Interviewer: The target is a putative DNA-binding, helix-turn-helix domain protein from a viral metagenome: MDENIKGNQKLWALLKKRGMTQRAMAFKTGLPPAYVSRFINGTQIPTSKQEKLIADLLGVEVEEVFG

The starting antibody Fv is: VH: QVQLQESGPGLVKPSETLSLTCTVSGGSVSSDNNVWGWIRQPPGKGLEWIGSIYGSENTAYNPSLKSRVTISVDTSKNQFSLKMNSMTAADTAVYYCARWDYEYPEDPDTDNAGIFQYWGQGTLVTVSS VL: QSALTQPPSVSGAPGQRVAISCTGSSANTGDSRIVHWYQQLPRTAPKLLIYGDEARPSGVPDRFSGSQSGTSASLVITGLQPEDEADYFCQSIDVKLNSIVFGTGTKVTVL

Folding the sequences together gives this model.
């Protein structure tokens, strides 16, 4: 069973559940929009600080999305 | 090269509304990749972020100012604007418009994040009877 | 809301080292914050000096450096020059308050 073929499905699903666009996430965290896109599609791994910013924005623990 | 220029009154009476406009040249105010902000600086004091707008409709405001601030975009004039109600002497400041720039040279190991890269020259607004 | 706290002023003679701290409160900022630094020369708008805690944009002299430890960030100027006399501000984002936060500012005086 492979629910995340090429990306971070947990992150994508949380954004959908929150009704948050990638652009809104970029603005609220200060992260570049291109980085947000690549974090979601799995072509770039966030730094520890970037993971914490995203987790804080989404109100979850880092391990729930990036673990 | 993007340039920003503030315009508006230099003097506002107490309780009145401040209206400032930032004219953008060398770029489009409606670009989806950019965020447009207002920052102020009381004379001899520090910088205070007032608010930002992205995508013409999405705003964020400093919680301490939110009740009296509106930021909007006029795409036909390539401008964005600040309206601040109920001005007091404490609101006397230099007001800057600025662009939040997300993109730097790629370095995936750097904690890259957006900064205010382009600033207007600033305009002094004095609140006085 | 707590700002990022900086010393109001620091001073040094030409050639000396000065350091400017930028400290968040435990209530408002943690060690996950990315910190940027701006230089503001007299009567001008701020200009980016250091981003991502430590990175120096092209054109910024290598006597400017940044670091972070815990909830505190530092800007260090070595080999202080008269043209370094300016105000310096740190800046971060408080994602929980959806707010961009500037430091209280530090005036550097060159003796």
């Amino acid at each position: 069973m492979d629910e995340n073929i090429k990306g971070n499905q947990k992150l994508w699903a949380l954004l959908k559940k929150r009704g948050m666009t990638q652009r809104a996430m970029a603005f609220k965290t200060g992260l570049p929009p291109a980085y947000v896109s690549r974090f979601i599609n799995g072509t770039q791994i966030p730094t520890s600080k970037q993971e914490k910013l995203i987790a804080d924005l989404l109100g979850v623990e880092v391990e729930e999305v990036f673990g | 090269q993007v340039q920003l220029q503030e315009s508006g009154p230099g003097l506002v009476k107490p309780s009145e509304t401040l209206s400032l406009t930032c004219t953008v040249s060398g770029g489009s105010v409606s670009s989806d990749n950019n965020v447009w902000g207002w920052i102020r600086q009381p004379p001899g004091k520090g910088l205070e972020w007032i608010g930002s707008i992205y995508g013409s409709e999405n705003t964020a405001y400093n919680p301490s100012l939110k009740s009296r601030v509106t930021i909007s975009v006029d795409t036909s004039k390539n401008q964005f604007s600040l309206k601040m109600n109920s001005m007091t002497a404490a609101d006397t400041a230099v007001y800057y418009c600025a662009r939040w720039d997300y993109e730097y040279p790629e370095d995936p190991d750097t904690d890259n994040a957006g900064i205010f890269q382009y600033w207007g020259q600033g305009t002094l607004v004095t609140v006085s009877s | 809301q707590s700002a990022l706290t900086q010393p109001p002023s620091v001073s040094g003679a030409p050639g000396q080292r000065v350091a400017i701290s930028c400290t968040g409160s435990s209530a408002n900022t943690g060690d996950s914050r990315i910190v940027h630094w701006y230089q503001q020369l007299p009567r001008t708008a701020p200009k980016l000096l250091i981003y991502g805690d430590e990175a120096r944009p092209s054109g910024v002299p290598d006597r400017f450096s940044g670091s972070q430890s815990g909830t505190s960030a530092s800007l260090v100027i070595t080999g202080l020059q008269p043209e370094d006399e300016a105000d310096y501000f740190c800046q971060s984002i408080d994602v929980k308050l959806n707010s961009i936060v500037f430091g209280t500012g530090t005036k550097v005086t060159v003796l």

Designer: All structures and outcomes here come from computational prediction, with no experiments to confirm them.

Interviewer: Numbering each chain sequentially, what does HC W100Q+D111Y+N112V with LC D31Y do?

Designer: It is predicted to be strongly deleterious, leaving no reliable pose. In the parent sequence, HC Trp100 rests on target Gly30, while HC Asp111 and Asn112 hydrogen-bond to target Thr47 and Tyr35. Disturbing these may matter, but no single edit can be blamed.

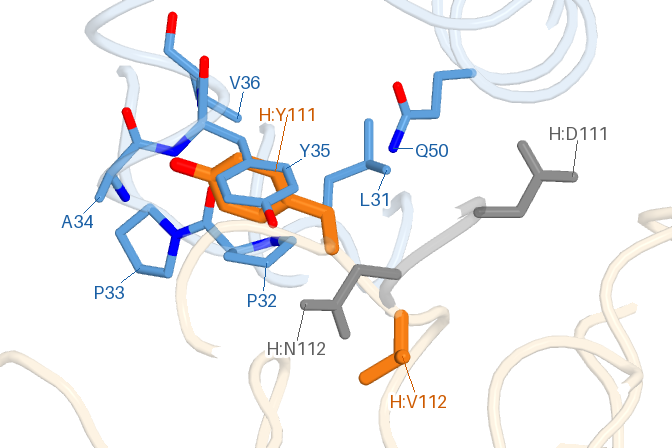
HC D111Y+N112V near target Tyr35 and Gln50, with old side chains gray, new ones orange and target residues blue. The close-ups each come from a single predicted structure, whose polar contacts are dashed; the description keeps to bonds found in a majority of the models.

Interviewer: And LC V95M alone?

Designer: That is predicted to be highly deleterious. LC Val95 sits against target Thr29 and Asp56, and with methionine the complex becomes uncertain. The spot probably suits a compact side chain better than a long one.

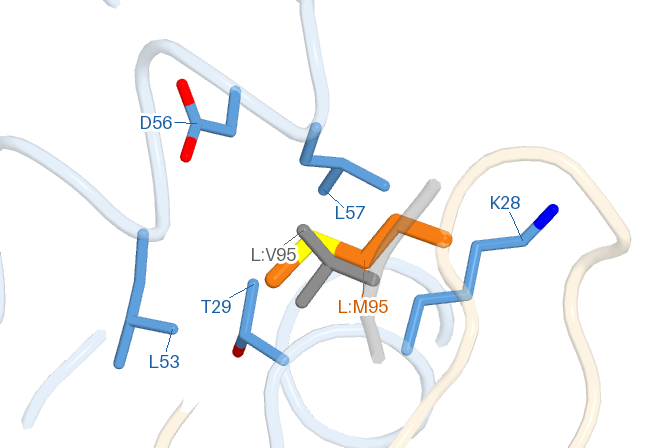
LC V95M beside target Thr29, Leu53, Asp56 and Leu57.

Interviewer: What about HC Y54L+N112E with LC S32N+R33F?

Designer: The prediction is strongly deleterious, with no dependable pose. Among other changes, the design removes LC Arg33's salt bridge to target Asp56 and replaces HC Asn112, the hydrogen-bond partner of target Tyr35. Either could contribute.

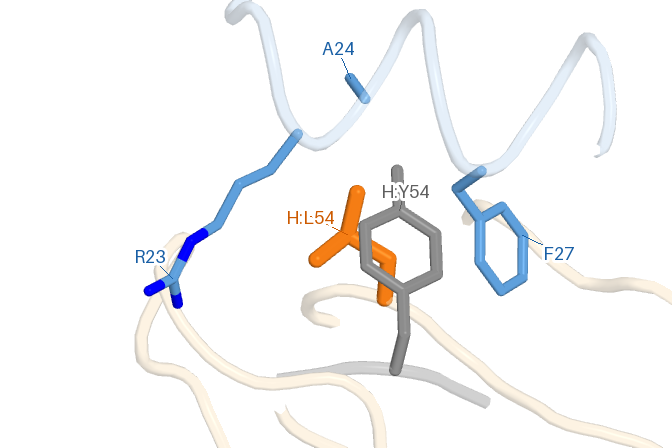
HC Y54L near target Arg23, Ala24 and Phe27.

Interviewer: How does HC Y54D fare?

Designer: It is predicted to be neutral, so the parent sequence stays. In CDR-H2, tyrosine covers target Arg23, Ala24 and Phe27, while aspartate reaches only Phe27. HC Tyr102 also leaves Phe27, but HC Asn58 meets it, and HC Asp32 gains a backbone hydrogen bond to target Arg23. The gains seem to offset the losses.

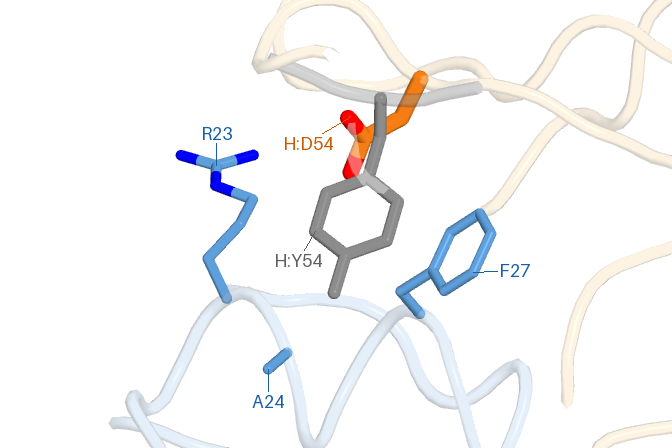
HC Y54D near target Arg23, Ala24 and Phe27.

Interviewer: And HC Y54F+D107Y with LC D53Y+N98H?

Designer: Together they are predicted to be very deleterious, and no convincing pose emerges. HC Asp107 and LC Asn98 only graze the target, but LC Asp53 forms a salt bridge with target Lys49. Tyrosine cannot supply that charge, which is one possible cause.

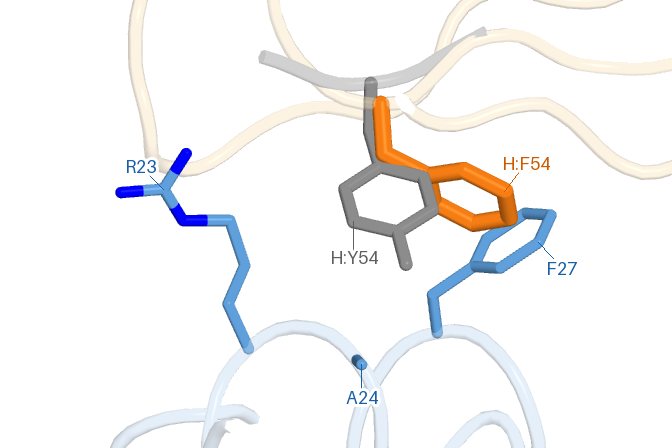
HC Y54F beside target Arg23, Ala24 and Phe27.

Interviewer: What happens with HC D111N?

Designer: This edit is predicted to be beneficial and enters the parent sequence. Asparagine in CDR-H3 keeps the hydrogen bond to target Thr47 and the contact with Lys49, and now packs against Thr47 too. Its neighbor, HC Asn112, gains a backbone hydrogen bond to target Gln50. An uncharged amide of similar shape may seat the loop better.

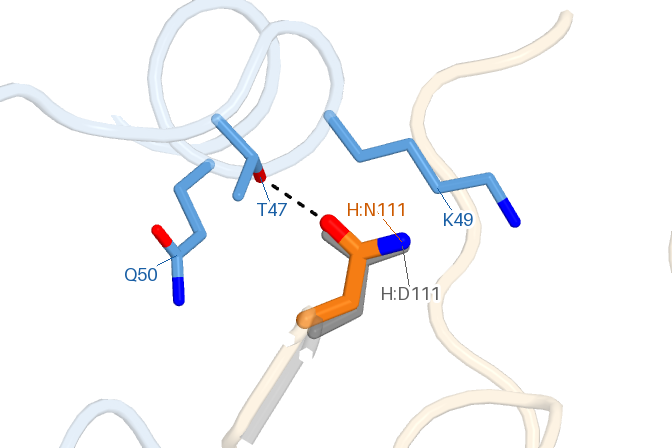
HC D111N with target Thr47, Lys49 and Gln50.

Interviewer: What of HC D32F+D109S+N111D with LC D53Y?

Designer: That design is predicted to be strongly deleterious. HC Phe32 gains packing on target Arg23, but LC Tyr53 touches target Lys49 without the salt bridge. Backbone hydrogen bonds from LC Arg33 to target Lys49 and from HC Asn112 to target Gln50 also disappear. Those polar losses plausibly outweigh the new packing.

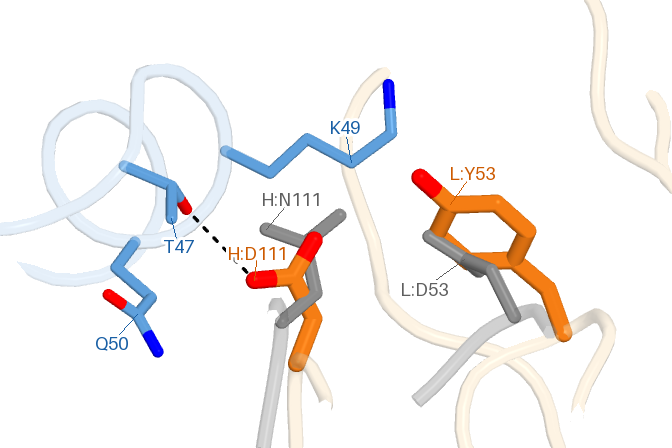
HC N111D and LC D53Y around target Thr47, Lys49 and Gln50.

Interviewer: And LC S32Y?

Designer: A large deleterious effect is predicted. Both side chains lie against target Lys52 in CDR-L1, but with tyrosine, HC Pro108, Asn111 and Asn112 lose packing on target Gln44, Thr47 and Tyr35, respectively. HC Trp100 does gain target Phe27. The bulky ring may shift the antibody and loosen CDR-H3.

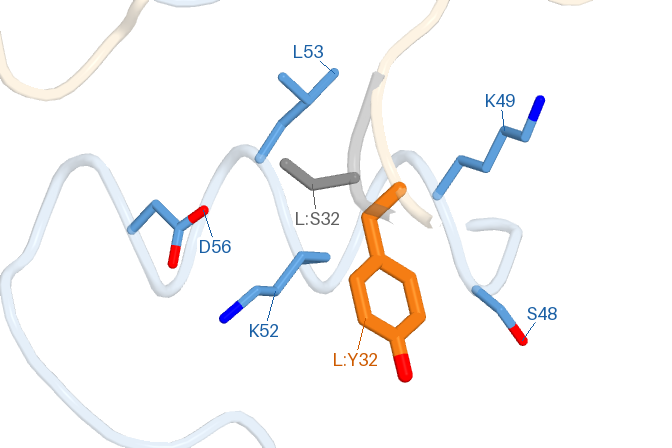
LC S32Y near target Lys49, Lys52 and Asp56.

Interviewer: What does HC G114R do?

Designer: It is predicted to be severely deleterious, with no trustworthy pose. HC Gly114 makes a backbone-to-backbone hydrogen bond with target Gly30. Such a close approach probably leaves too little room for arginine.

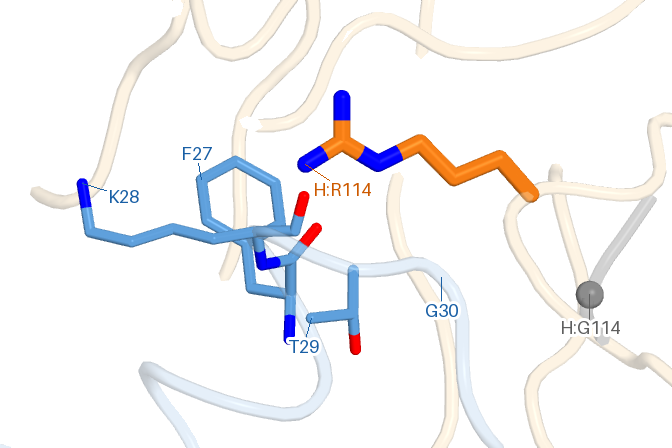
HC G114R near target Thr29 and Gly30.

Interviewer: How about HC Y54D+D109R+N112T+G114A?

Designer: The combination is predicted to be beneficial and becomes the parent sequence. HC Ala114 keeps the backbone bond to target Gly30 and adds packing there, so a methyl group apparently fits. HC Thr112 retains its contacts with target Tyr35 and Gln50 and adds Pro32. HC Arg109 only brushes target Thr47, HC Asp54 gives up target Arg23, and HC Pro108 leaves target Gln44. Snugger packing may explain the gain, though credit belongs to the set.

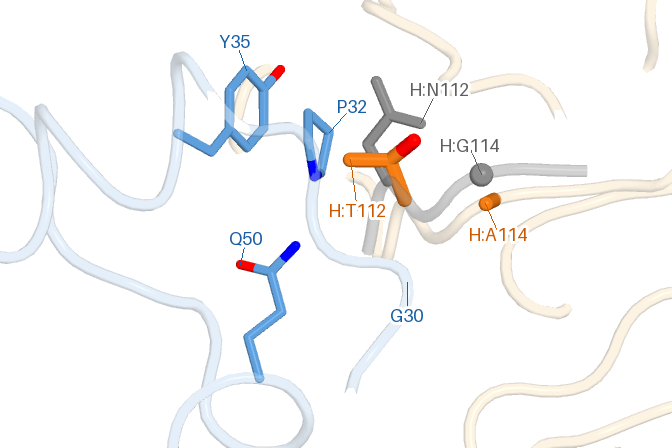
HC N112T+G114A with target Gly30, Pro32, Tyr35 and Gln50.

Interviewer: And HC Y104L+T112N with LC D31S+R33M?

Designer: These are predicted to be deleterious. HC Tyr104 spans target Pro32, Ala34 and Tyr35, whereas leucine makes no lasting contact. HC Asn112 loses target Pro32 and Gln50. LC Met33 preserves the backbone bond to target Lys49, and HC Glu106 gains a salt bridge to target Arg38, but that apparently cannot compensate.

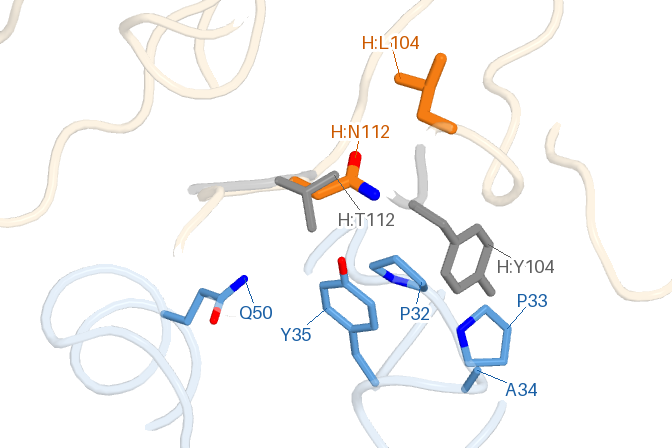
HC Y104L+T112N around target Pro32, Ala34, Tyr35 and Gln50.

Interviewer: What about LC D31S by itself?

Designer: Alone, it is predicted to be neutral and is not kept. Aspartate only grazes target Lys49, and serine has no consistent contact. This points to the other edits for the previous design's decline.

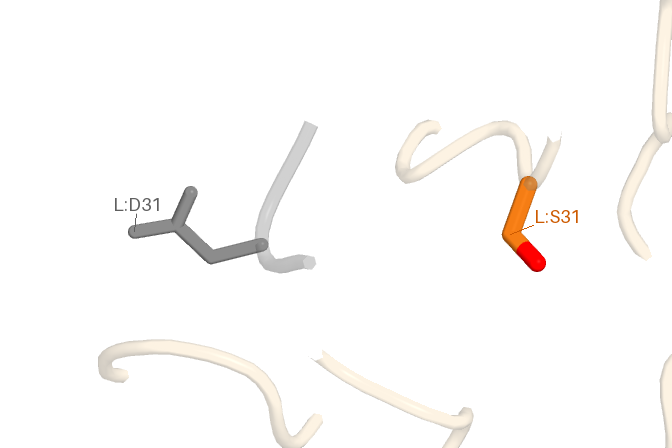
LC D31S, with no target residue close enough to draw.

Interviewer: And HC E103K?

Designer: The charge reversal is predicted to be neutral, leaving the parent sequence unchanged. Either side chain just skims target Pro32, so charge here seems to matter little.

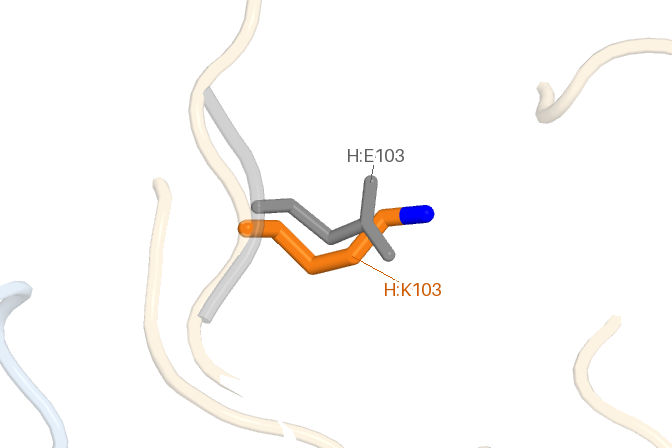
HC E103K, with no target residue near enough to show.

Interviewer: How does HC D32P+Y102H+A113F with LC N98F turn out?

Designer: It is predicted to be strongly deleterious. HC Pro32 loses the salt bridge to target Arg23, and HC His102 no longer reaches target Gly30 or Leu31. HC Tyr104 and Thr112 both lose target Tyr35. The new phenylalanines touch target Gly30 and Lys28, and other contacts appear, but these seem a poor exchange.

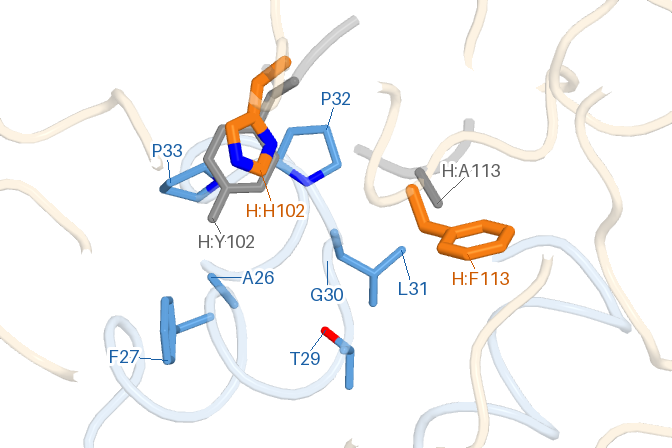
HC Y102H+A113F along target Gly30, Leu31, Pro32 and Pro33.

Interviewer: And HC S56A+Y102I+Y104L with LC I93M?

Designer: The predicted effect is highly deleterious, and the pose becomes unreliable. Both HC tyrosines covering the target from Gly30 to Tyr35 are replaced, as is LC Ile93 against target Thr29. Flat rings plausibly suit this proline-containing surface better than branched chains, though the edits are not separated.

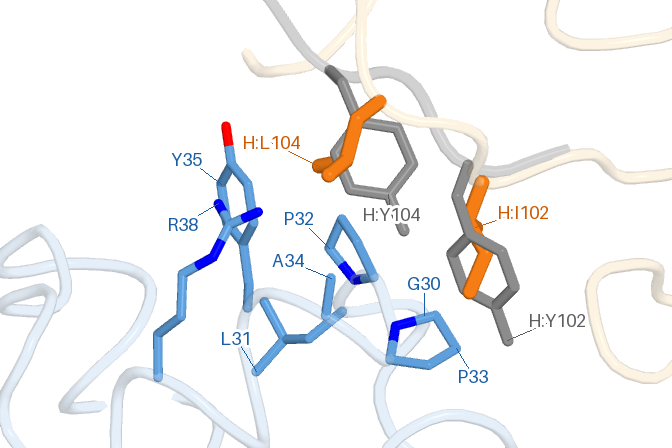
HC Y102I+Y104L near target Pro32, Pro33, Ala34 and Tyr35.

Interviewer: What does LC K96N give?

Designer: It is predicted to be strongly deleterious, with no credible pose. LC Lys96 sits near the like-charged target Lys52, but also packs against target Asp56. Its length or positive charge beside that acid may matter more than any repulsion.

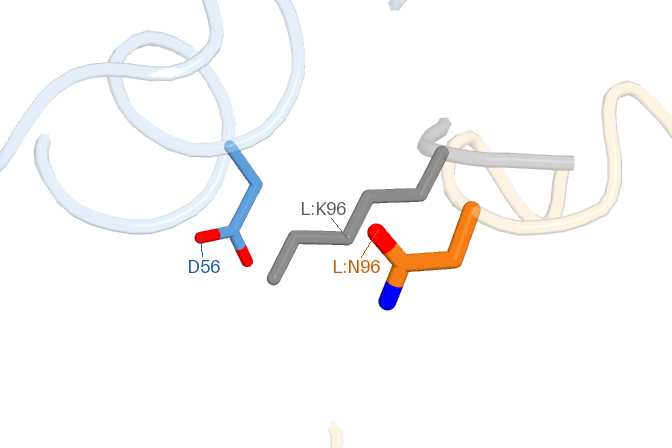
LC K96N beside target Asp56.

Interviewer: And HC N111D alone?

Designer: The reversion is predicted to be deleterious. Aspartate keeps the contacts with target Thr47 and Lys49, but HC Thr112 loses its backbone hydrogen bond to target Gln50. This mirrors the earlier gain and suggests that asparagine helps position its neighbor.

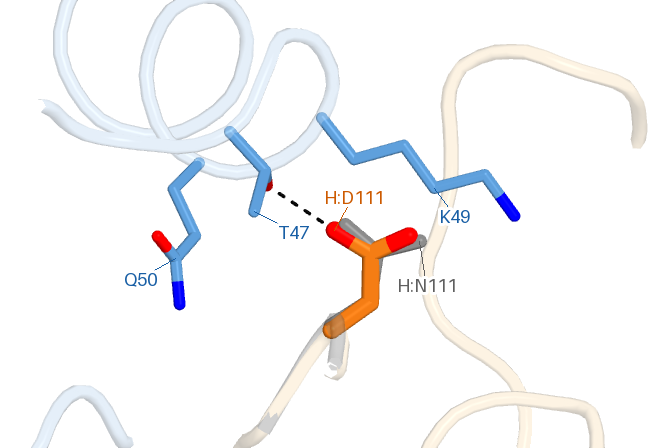
HC N111D with target Thr47, Lys49 and Gln50.

Interviewer: What about HC N111S with LC D31Q+S32G+D53T?

Designer: They are predicted to be very deleterious, yielding no dependable pose. The design shortens HC Asn111 at target Thr47, removes LC Ser32's side chain at target Lys52, and eliminates LC Asp53's salt bridge to target Lys49. Their separate effects are unknown.

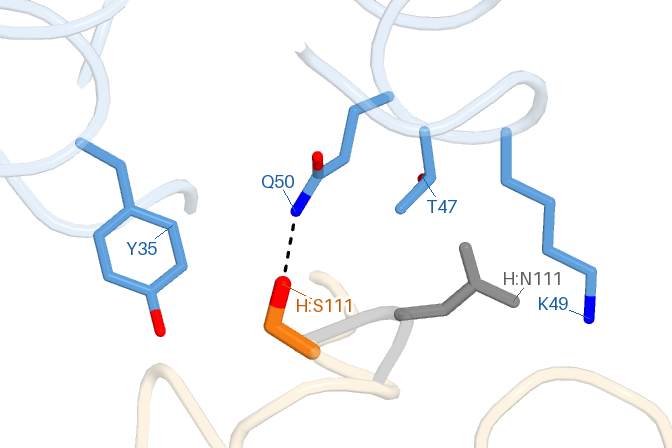
HC N111S near target Thr47, Lys49 and Gln50.

Interviewer: Which design is best overall?

Designer: The one carrying HC Y54D+D109R+D111N+N112T+G114A, with LC unchanged. It is predicted to be far better than the start, with a confidently modelled interface. Its sequence is: VH: QVQLQESGPGLVKPSETLSLTCTVSGGSVSSDNNVWGWIRQPPGKGLEWIGSIDGSENTAYNPSLKSRVTISVDTSKNQFSLKMNSMTAADTAVYYCARWDYEYPEDPRTNTAAIFQYWGQGTLVTVSS VL: QSALTQPPSVSGAPGQRVAISCTGSSANTGDSRIVHWYQQLPRTAPKLLIYGDEARPSGVPDRFSGSQSGTSASLVITGLQPEDEADYFCQSIDVKLNSIVFGTGTKVTVL

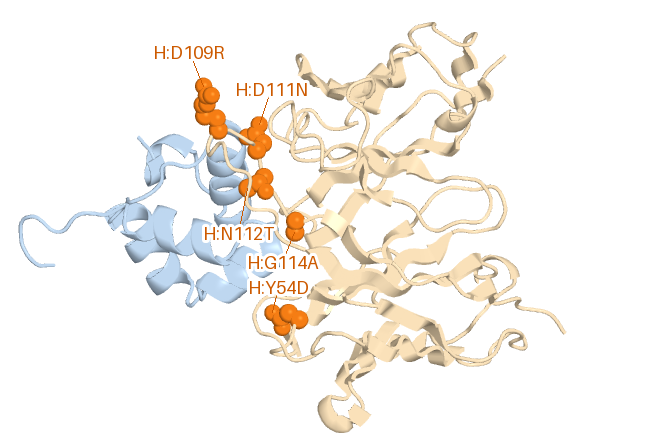
The final complex, with the target pale blue, the binder pale orange and side chains that differ from the start as orange spheres.

Interviewer: What does this target want from a binder?

Designer: The predictions favor close coverage of the target from Gly30 to Tyr35, with tyrosines at HC 102 and 104, threonine at HC 112 and a small residue at HC 114, although support for the tyrosines and threonine comes from combined edits. They favor asparagine over aspartate at HC 111, beside target Thr47. Target Phe27 is surrounded by HC Val35, Ser52, Asp54, Asn58 and Ala60, and needs no ring at HC 54.

On LC, they favor a small residue at 32, compact valine at 95 and lysine at 96 against target Asp56, and probably aspartate at 53 to pair with target Lys49. They disfavor bulky replacements at LC 32, LC 95 and HC 114, and giving up established polar contacts for added aromatic packing.